The target is a HEXXH motif domain-containing protein from Legionella, and the sequence used here may represent just one of its domains. The site of interest combines helices, which offer mostly hydrophobic side chains, with loops that expose backbone groups for hydrogen bonding. The binder is a 64-residue minibinder with three helices.

Target sequence: MDAIQHVSWLKTYGIYEQELRISSVLSEFWETSYVSKMRRYEQKNICGETTLVRPVSSKQLEFHASNIRKAIDLINTGDMDVAHEISILISSIKIFQGRVLRGQASGDTMGAVWLRIPDPHDDQVGYWIEHIVHEVSHLRLHAMFFQEKFVLNPDDEYKFRAPIRDDLRPMLGVFHATFVLARMIRVFKKLSFKGYASRFRDRLQLCQLQFEIGLNSVYSKDAELTDNGKLIRESFKECALILEN

Starting binder sequence: SEERQREVREAFRAAHREHRSVKRAGGSSRELDRLGRLMYRLYQLAAMLGDPEALEMIATVLDL

A model of the two together, with the target as the first chain:
């Protein structure tokens, strides 16, 4: 496979990933434009703070990287399919300090995801499981939406109750959030069957409550989905039946 | 450019052929994952370049 390894301009685009890399935000020059967008989003939401998406110290990086790796090991124990997706779709986890934005992933970030560090009191490993699964699920959805439409409702139709936020959002955002929650529930539920029955119970319960909000919205009479969107919605219903256990 | 699109397509096809070969030989999951990651990144480059073959590329990656 020498031809792949010798295409020099591909190397210039930072095809980085022999192994998963965990680093502080702004450790690489190409991040600047993405971080500027993240900072603009943070600034819109309030605060007179001067820097809202900030690097972490070397000690913080060491501590959080250890917990991220524990989280990935647990995901691999509980849900091999999600672990497989992480291994393919995420090549770099960039961690940061901030207040509003929890993370970012997009189809054009070349396998990089940005994640805010948890509060010191939070369950460190549980936090990383939840948010890594959240970001890989974003990447999976972006790939699926690239292939075809699933939601027909206009993006300016702010009338659906969103599971994670307390405001009304377009159906696309609600569909997206419900998909992500279903995957997070799947991971925590599978871990509960692998000897972690009480370990992540609070996170699982919160995900389940938020998921029910999203499920109700995607089944509301005003939801307009494609045939394949309806098939995915049916898989949400199957997830709900499992939760009644 | 079309030259870069062609180079990405060729690199993707080569990685996919090797992935099939390694899988058929009962090769390591580490090597399969490495090839899958490479294919995903090549898909992302193809999509950024506006190459319509990016649709088939991502379908292939998601089926790995």
């Amino acid at each position: 496979m020498d031809a792949i390894q010798h295409v020099s301009w591909l190397k210039t685009y930072g095809i980085y990933e022999q192994e998963l890399r965990i680093s502080s935000v702004l450790s690489e020059f190409w991040e600047t434009s993405y971080v500027s967008k993240m900072r603009r989003y943070e600034q819109k939401n309030i605060c007179g703070e001067t820097t809202l998406v900030r690097p972490v110290s070397s000690k913080q990086l060491e501590f959080h990287a250890s917990n991220i790796r524990k989280a990935i090991d647990l995901i691999n124990t509980g849900d091999m399919d999600v672990a497989h997706e992480i291994s393919i779709l995420i090549s770099s986890i960039k961690i940061f300090q901030g207040r509003v934005l929890r993370g970012q992933a997009s189809g054009d970030t070349m396998g990089a995801v940005w994640l805010r560090i948890p509060d010191p009191h939070d369950d460190q490993v549980g936090y990383w499981i939840e948010h890594i699964v959240h970001e890989v699920s974003h990447l999976r959805l972006h790939a699926m939406f690239f292939q075809e439409k699933f939601v027909l409702n206009p993006d300016d139709e702010y009338k659906f109750r969103a599971p994670i936020r307390d405001d009304l959002r377009p159906m696309l955002g609600v569909f997206h959030a419900t998909f992500v929650l279903a995957r997070m529930i799947r991971v925590f539920k599978k871990l509960s069957f692998k000897g972690y029955a009480s370990r992540f119970r609070d996170r699982l319960q919160l995900c389940q409550l938020q998921f029910e909000i999203g499920l109700n919205s995607v089944y509301s009479k005003d939801a307009e989905l494609t045939d394949n969107g309806k098939l995915i919605r049916e898989s949400f219903k199957e997830c709900a039946l499992i939760l009644e256990n | 450019s079309e030259e870069r699109q062609r180079e990405v397509r060729e690199a993707f096809r080569a990685a996919h052929r090797e992935h099939r070969s390694v899988k058929r030989a009962g090769g390591s999951s580490r090597e399969l994952d490495r090839l899958g990651r490479l294919m995903y990144r090549l898909y992302q480059l193809a999509a950024m370049l506006g190459d319509p073959e990016a649709l088939e590329m991502i379908a292939t990656v998601l089926d790995l």

All structures and outcomes here are computed predictions, and none has been tested by experiment.

At the start, the binder's first helix lies against target W9 and I4. Its second crosses target I15, I88 and M110, and its third rests on target A143 and F146. Each trial mutates the best binder so far, called the incumbent, and is compared with it.

Trial 1 changes L to I at position 38 and E to A at position 56. The predicted effect on target engagement is a large improvement over the starting design. In the second helix, binder L38 lies against target I4, and isoleucine keeps that contact while adding target Y16. Its branch sits closer to the backbone, which may suit this hydrophobic surface better. Position 56, in the third helix, has no lasting target contact with either residue. Elsewhere, binder E18 settles against target A3 and I4, and binder R34 gains a salt bridge to target D2. The two mutations cannot be credited separately, and both pass into the new incumbent.

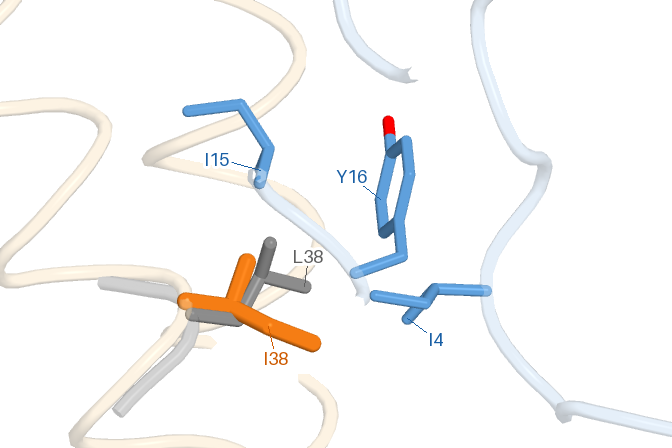
L to I at position 38 near target I4, I15 and Y16, with the old side chain in gray, the new one in orange and target residues in blue. Only one of the repeated predictions is pictured each time, with dashes for its possible hydrogen bonds; only those that persist from model to model count as bonds in the text.

Trial 2 changes I to A at position 38. The variant is predicted to be a far worse binder, and the incumbent stands. The contacts of binder I38 with target I4 and Y16 give way to a complex that cannot be modelled with confidence. Since leucine and isoleucine both support an interface here, the likely explanation is that alanine's methyl group is too small to fill the space.

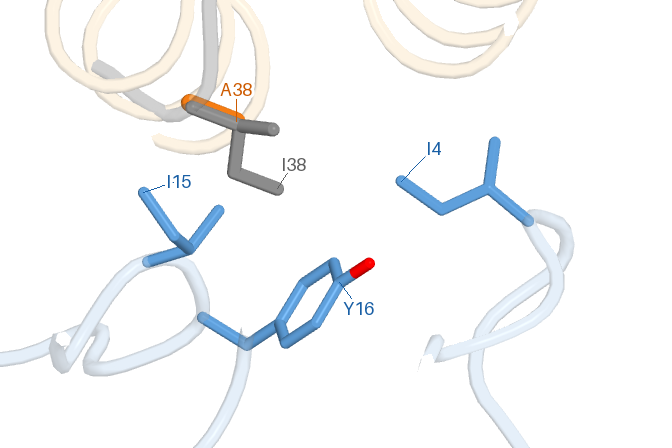
I to A at position 38, overlaid on the incumbent's pose, with target I4, I15 and Y16.

Trial 3 changes D to N at position 63. This pushes predicted binding upward, and the variant becomes the incumbent. The mutation removes a negative charge near the end of the third helix with little change in shape. Neither residue holds a lasting contact with the target, so the contacts do not explain the gain.

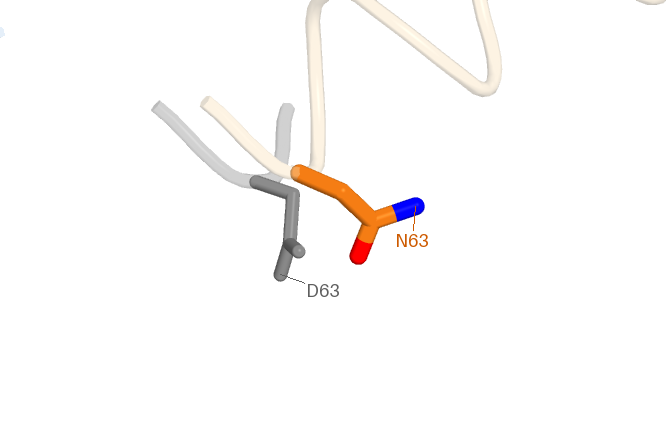
D to N at position 63, with no target residue close enough to be drawn.

Trial 4 changes D to E at position 33, R to T at position 37 and Y to L at position 40. The set is expected to be strongly detrimental to binding and is discarded. In the incumbent's second helix, D33 hydrogen-bonds to target H84, R37 bonds to the backbone of target S87 and leans on I88, and Y40 covers target I88 and L89. The variant has no reliable placement. Threonine lacks arginine's reach, leucine offers less surface than tyrosine, and glutamate carries its charge farther out, so any of them could be responsible.

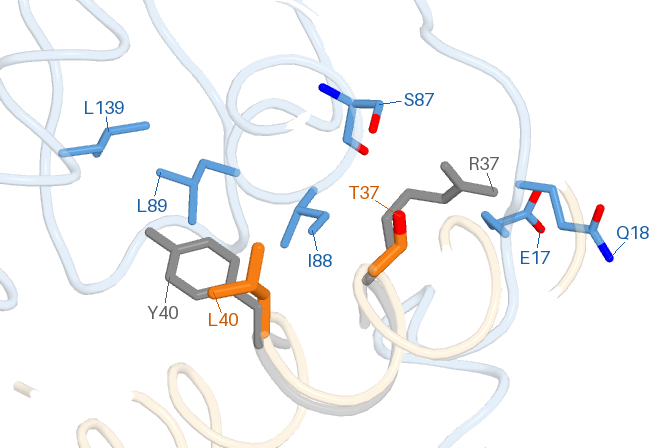
R to T at position 37 and Y to L at position 40, overlaid on the incumbent's pose, with target E17, Q18, S87, I88, L89 and L139.

Trial 5 changes R to S at position 34, L to W at position 55 and L to M at position 62. Modelled engagement falls far below the incumbent's, and the mutations are dropped. Binder R34 forms the salt bridge to target D2 and lies along Q18, while in the third helix L55 meets target F146 and L62 meets A143 and M144. No dependable complex emerges after the change. Serine cannot supply the positive charge and tryptophan may crowd target F146, but these effects cannot be separated from that of the milder methionine substitution.

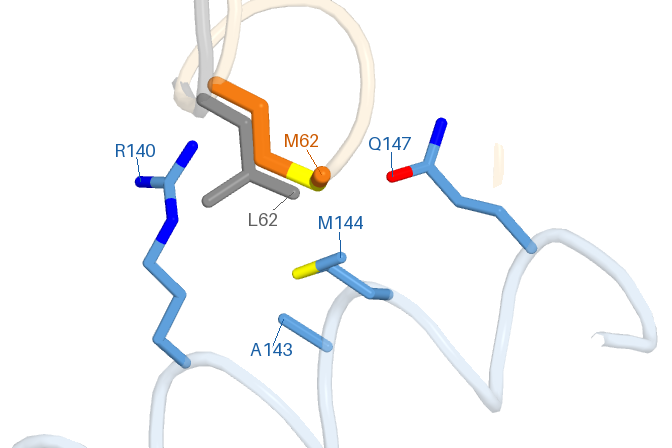
L to M at position 62, overlaid on the incumbent's pose, with target R140, A143, M144 and Q147.

Trial 6 changes A to N at position 11, G to F at position 36 and L to S at position 62. The prediction is a much poorer binder, so the incumbent remains. Binder A11 in the first helix only grazes target L10, as G36 in the second does target I88. Larger residues may not fit at these margins, and a small polar serine would give up leucine's hydrophobic cover of target A143 and M144. These reasons are tentative, because the variant's position on the target is unresolved.

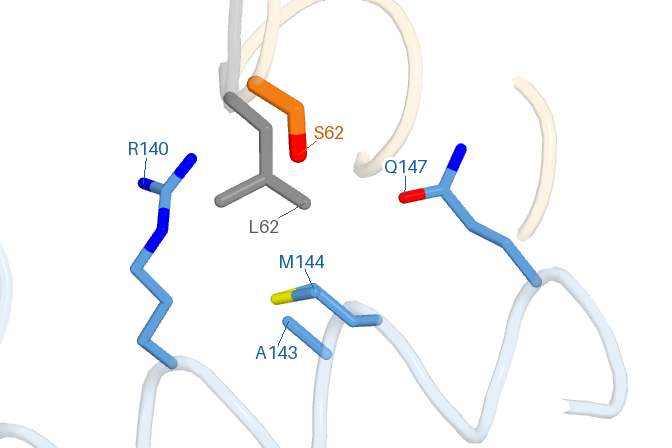
L to S at position 62, overlaid on the incumbent's pose, with target R140, A143, M144 and Q147.

Trial 7 changes E to A at position 18, L to R at position 42 and Q to R at position 44. Together they drive predicted binding sharply downward, and none is kept. In the incumbent, E18 rests on target A3 and I4, L42 sits against target L10 and I15, and Q44 hydrogen-bonds to the backbone of target G107, M110 and G111. The variant finds no convincing pose. Placing a charge against leucine and isoleucine is plausibly costly, although the shortened residue at 18 and the replaced amide at 44 may also contribute.

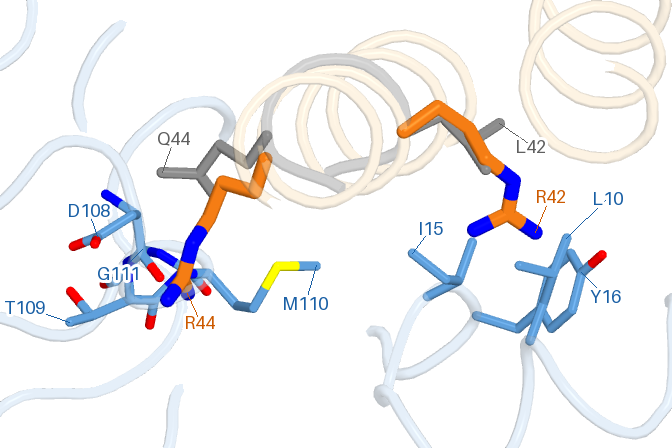
Q to R at position 44 and L to R at position 42, overlaid on the incumbent's pose, with target L10, I15, Y16 and D108 through G111.

Trial 8 changes S to A at position 21, M to F at position 48 and L to V at position 55. The combination is predicted to benefit binding, and all three mutations enter the incumbent. Binder M48, in the second helix, merely brushes target Y13, whereas F48 lies against target Y34 and D108. A broad, rigid ring may fill this space better than a flexible chain. Binder V55 preserves the contact with target F146, and position 21 stays clear of the target.

Other contacts shift as well. Binder D33 gains target I88 as binder Y40 loses it, binder R41 trades target M110 for S91, and binder Q44 rests against target G107 instead of hydrogen-bonding to it. The phenylalanine is an attractive explanation for the gain, but it is never introduced alone.

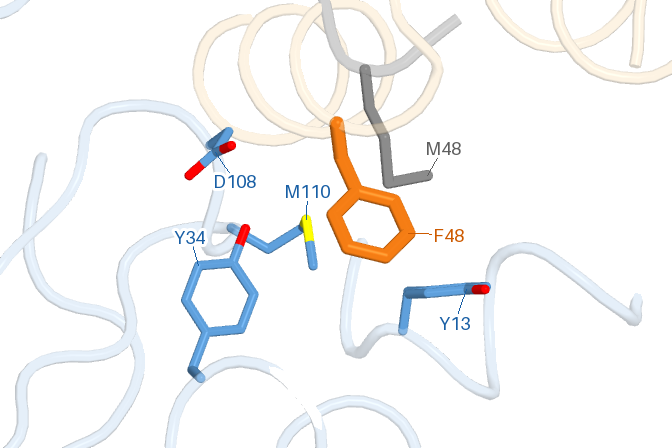
M to F at position 48, with target Y13, Y34, D108 and M110.

Trial 9 changes Q to R at position 44 and L to V at position 62. Predicted engagement is greatly reduced, and the incumbent is retained. Binder Q44 hydrogen-bonds to the backbone of target T109, M110 and G111. Arginine bonds instead to the backbone of S106 and G107, still touching G107 and M110 but leaving D108. Binder V62 keeps leucine's contact with target A143.

Elsewhere, binder R37 gains a hydrogen bond to target S87 and binder Y40 recovers target I88, but binder D33, R41 and L45 lose their packing against target I88, S91 and I15, respectively. Glutamine can both donate and accept hydrogen bonds, and it may match this loop better than the longer arginine, whose side chain only donates. A contribution from the valine cannot be excluded.

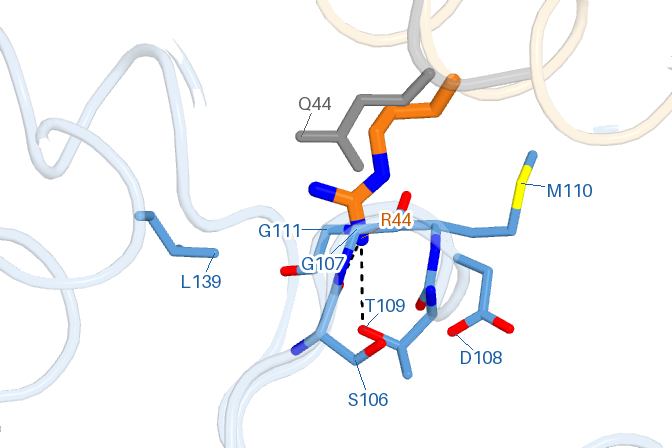
Q to R at position 44, with target S106 through G111 and L139.

Trial 10 changes A to M at position 11, E to I at position 18 and Q to K at position 44. The result is expected to bind far less well and is set aside, with no trustworthy model of the complex. Lysine, like arginine, cannot reproduce the amide of binder Q44 at the target loop around M110. Methionine also adds bulk where binder A11 just reaches target L10, and isoleucine alters the surface that binder E18 presents to target A3 and I4. The loss cannot be assigned to one of them.

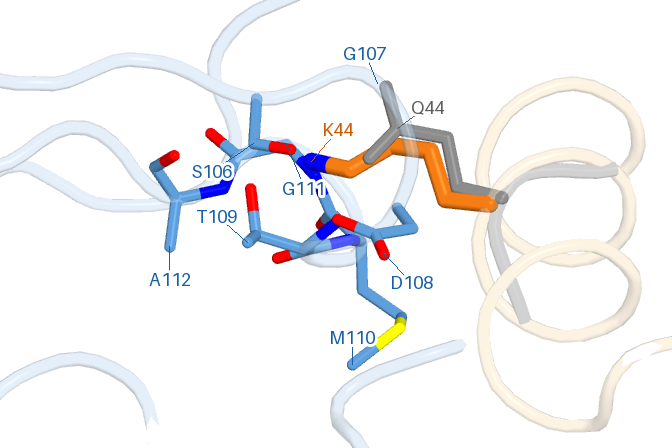
Q to K at position 44, overlaid on the incumbent's pose, with target S106 through A112.

Trial 11 changes R to V at position 41. This sends predicted binding steeply downward, leaving the incumbent in place. From the second helix, binder R41 hydrogen-bonds to the backbone of target G14, I15 and E17 and lies against I15 and S91. With valine, the binder is no longer docked with any certainty. The mutation is made alone, so the loss belongs to this position, probably because valine has neither the length nor the donor groups to engage the loop's carbonyl oxygens.

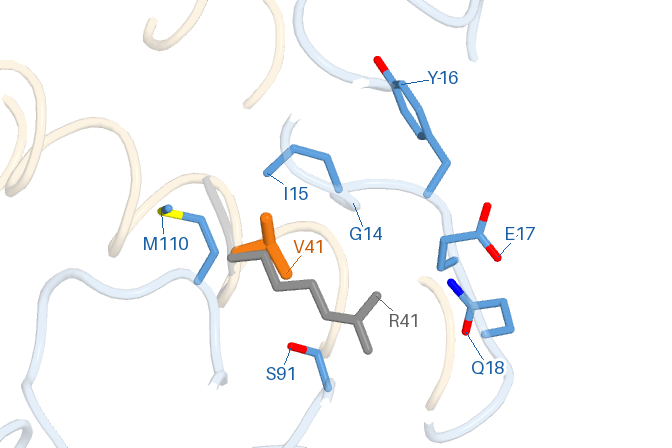
R to V at position 41, overlaid on the incumbent's pose, with target G14 through Q18, S91 and M110.

Trial 12 changes E to M at position 7, A to I at position 15 and L to V at position 45. These mutations are predicted to harm binding severely and are not carried forward. In the first helix, binder E7 hydrogen-bonds to target W9 and lies against it, while A15 skims target I4. In the second, L45 nestles among target W9, Y13, I15 and M110. The variant's pose is uncertain. Methionine may forfeit the hydrogen bond, isoleucine may crowd target I4, and valine may fall short of filling the hydrophobic pocket.

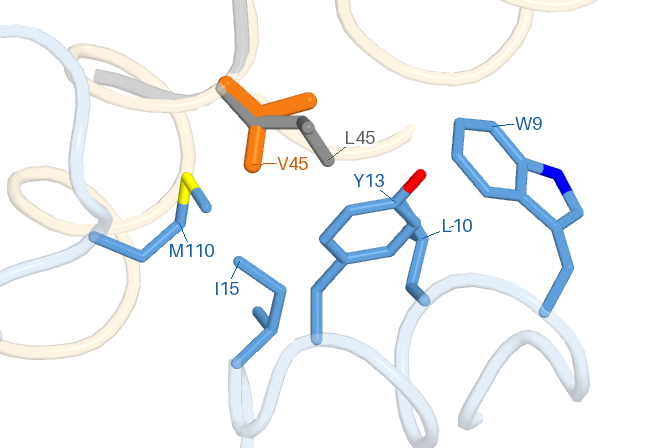
L to V at position 45, overlaid on the incumbent's pose, with target W9, L10, Y13, I15 and M110.

Trial 13 changes F to L at position 48 and L to A at position 49. Computed engagement drops far below that of the incumbent, which is kept. Binder F48 contacts target Y34 and D108, and L49 lightly touches target W9, but the variant yields no credible arrangement. Both mutations remove hydrophobic bulk from the end of the second helix. Loss of the ring may matter, yet methionine also supports an interface at position 48, so the alanine could account for much of the decline.

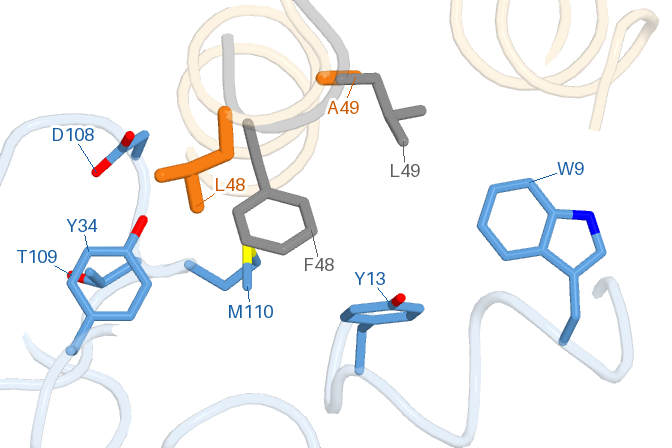
F to L at position 48 and L to A at position 49, overlaid on the incumbent's pose, with target W9, Y13, Y34 and D108 through M110.

Trial 14 changes D to N at position 33, I to A at position 38 and R to N at position 41. The variant is modelled as a far weaker binder and does not replace the incumbent. Binder D33 engages target H84 and I88, I38 meets target Y16, and R41 holds the backbone of the target loop around I15. No well-defined complex remains after the change. Alanine at 38 is already unfavorable alone in trial 2, and asparagine, although polar, is probably too short to stand in for R41. The cost of neutralizing D33 is unknown.

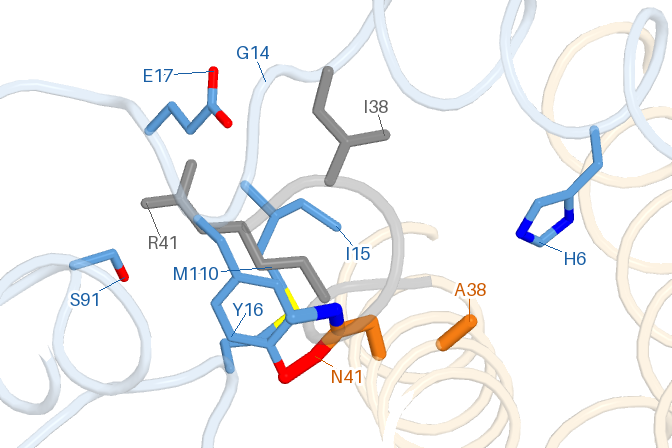
R to N at position 41 and I to A at position 38, with target H6, G14 through E17, S91 and M110.

Trial 15 changes A to S at position 15 and R to M at position 34. The pair lowers predicted binding greatly, and the incumbent is unchanged. Binder A15 makes only glancing contact with target I4, while R34 pairs with target D2 and lies along Q18. The variant cannot be placed reliably. Methionine retains a long chain but lacks the charge, as does serine in trial 5, which suggests that the salt bridge matters. Neither trial mutates position 34 alone, however.

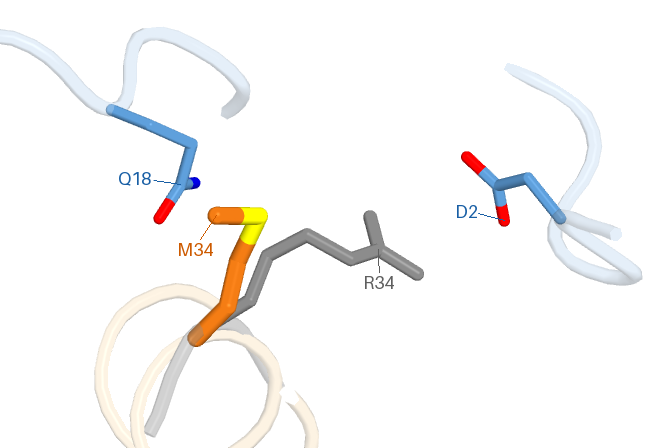
R to M at position 34, overlaid on the incumbent's pose, with target D2 and Q18.

The best design overall is the one from trial 8. It carries A21, I38, F48, V55, A56 and N63, has a confidently modelled interface, and is predicted to bind far better than the starting design.

Final binder sequence: SEERQREVREAFRAAHREHRAVKRAGGSSRELDRLGRIMYRLYQLAAFLGDPEAVAMIATVLNL

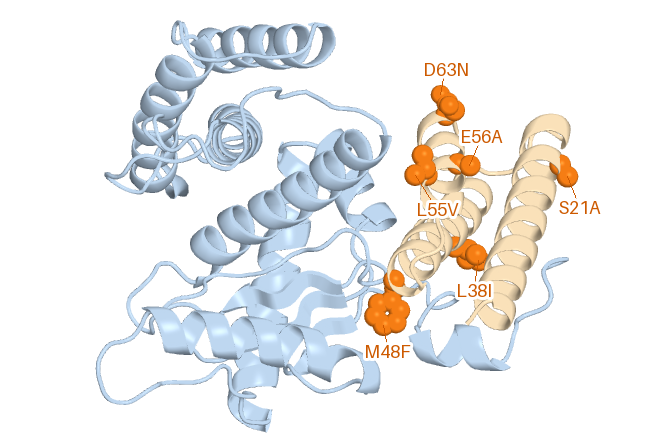
The whole final complex, with the target in pale blue, the binder in pale orange and side chains that differ from the start as orange spheres.

Against this target, the predictions favor a binder whose second helix combines hydrophobic packing with hydrogen bonds to loop backbone. The clearest preferences, each supported by a lone mutation, are a long hydrogen-bond donor, arginine, at position 41 for the target loop from G14 to E17, and a substantial aliphatic residue such as isoleucine at 38 beside target Y16. Asparagine is also preferred to aspartate at 63, for reasons the contacts leave open.

Evidence from combined mutations is less direct. It favors glutamine at 44 for the target loop from T109 to G111, arginine at 34 opposite target D2, leucines at 42 and 45 against the hydrophobic patch around target I15, and phenylalanine at 48 beside target Y34. Binder D33, R37 and Y40 cover the target surface from H84 to L89. On the flanks, binder E7 and E18 meet target W9 and I4, respectively, while aliphatic residues at 55, 58 and 62 cover target F146 and A143.

The predictions argue against short side chains at 38 and 41. More tentatively, they disfavor a positive charge at 42 or 44, loss of the charge at 34, reduced hydrophobic bulk at 45, 48 and 49, and larger residues at the marginal positions 11, 15 and 36.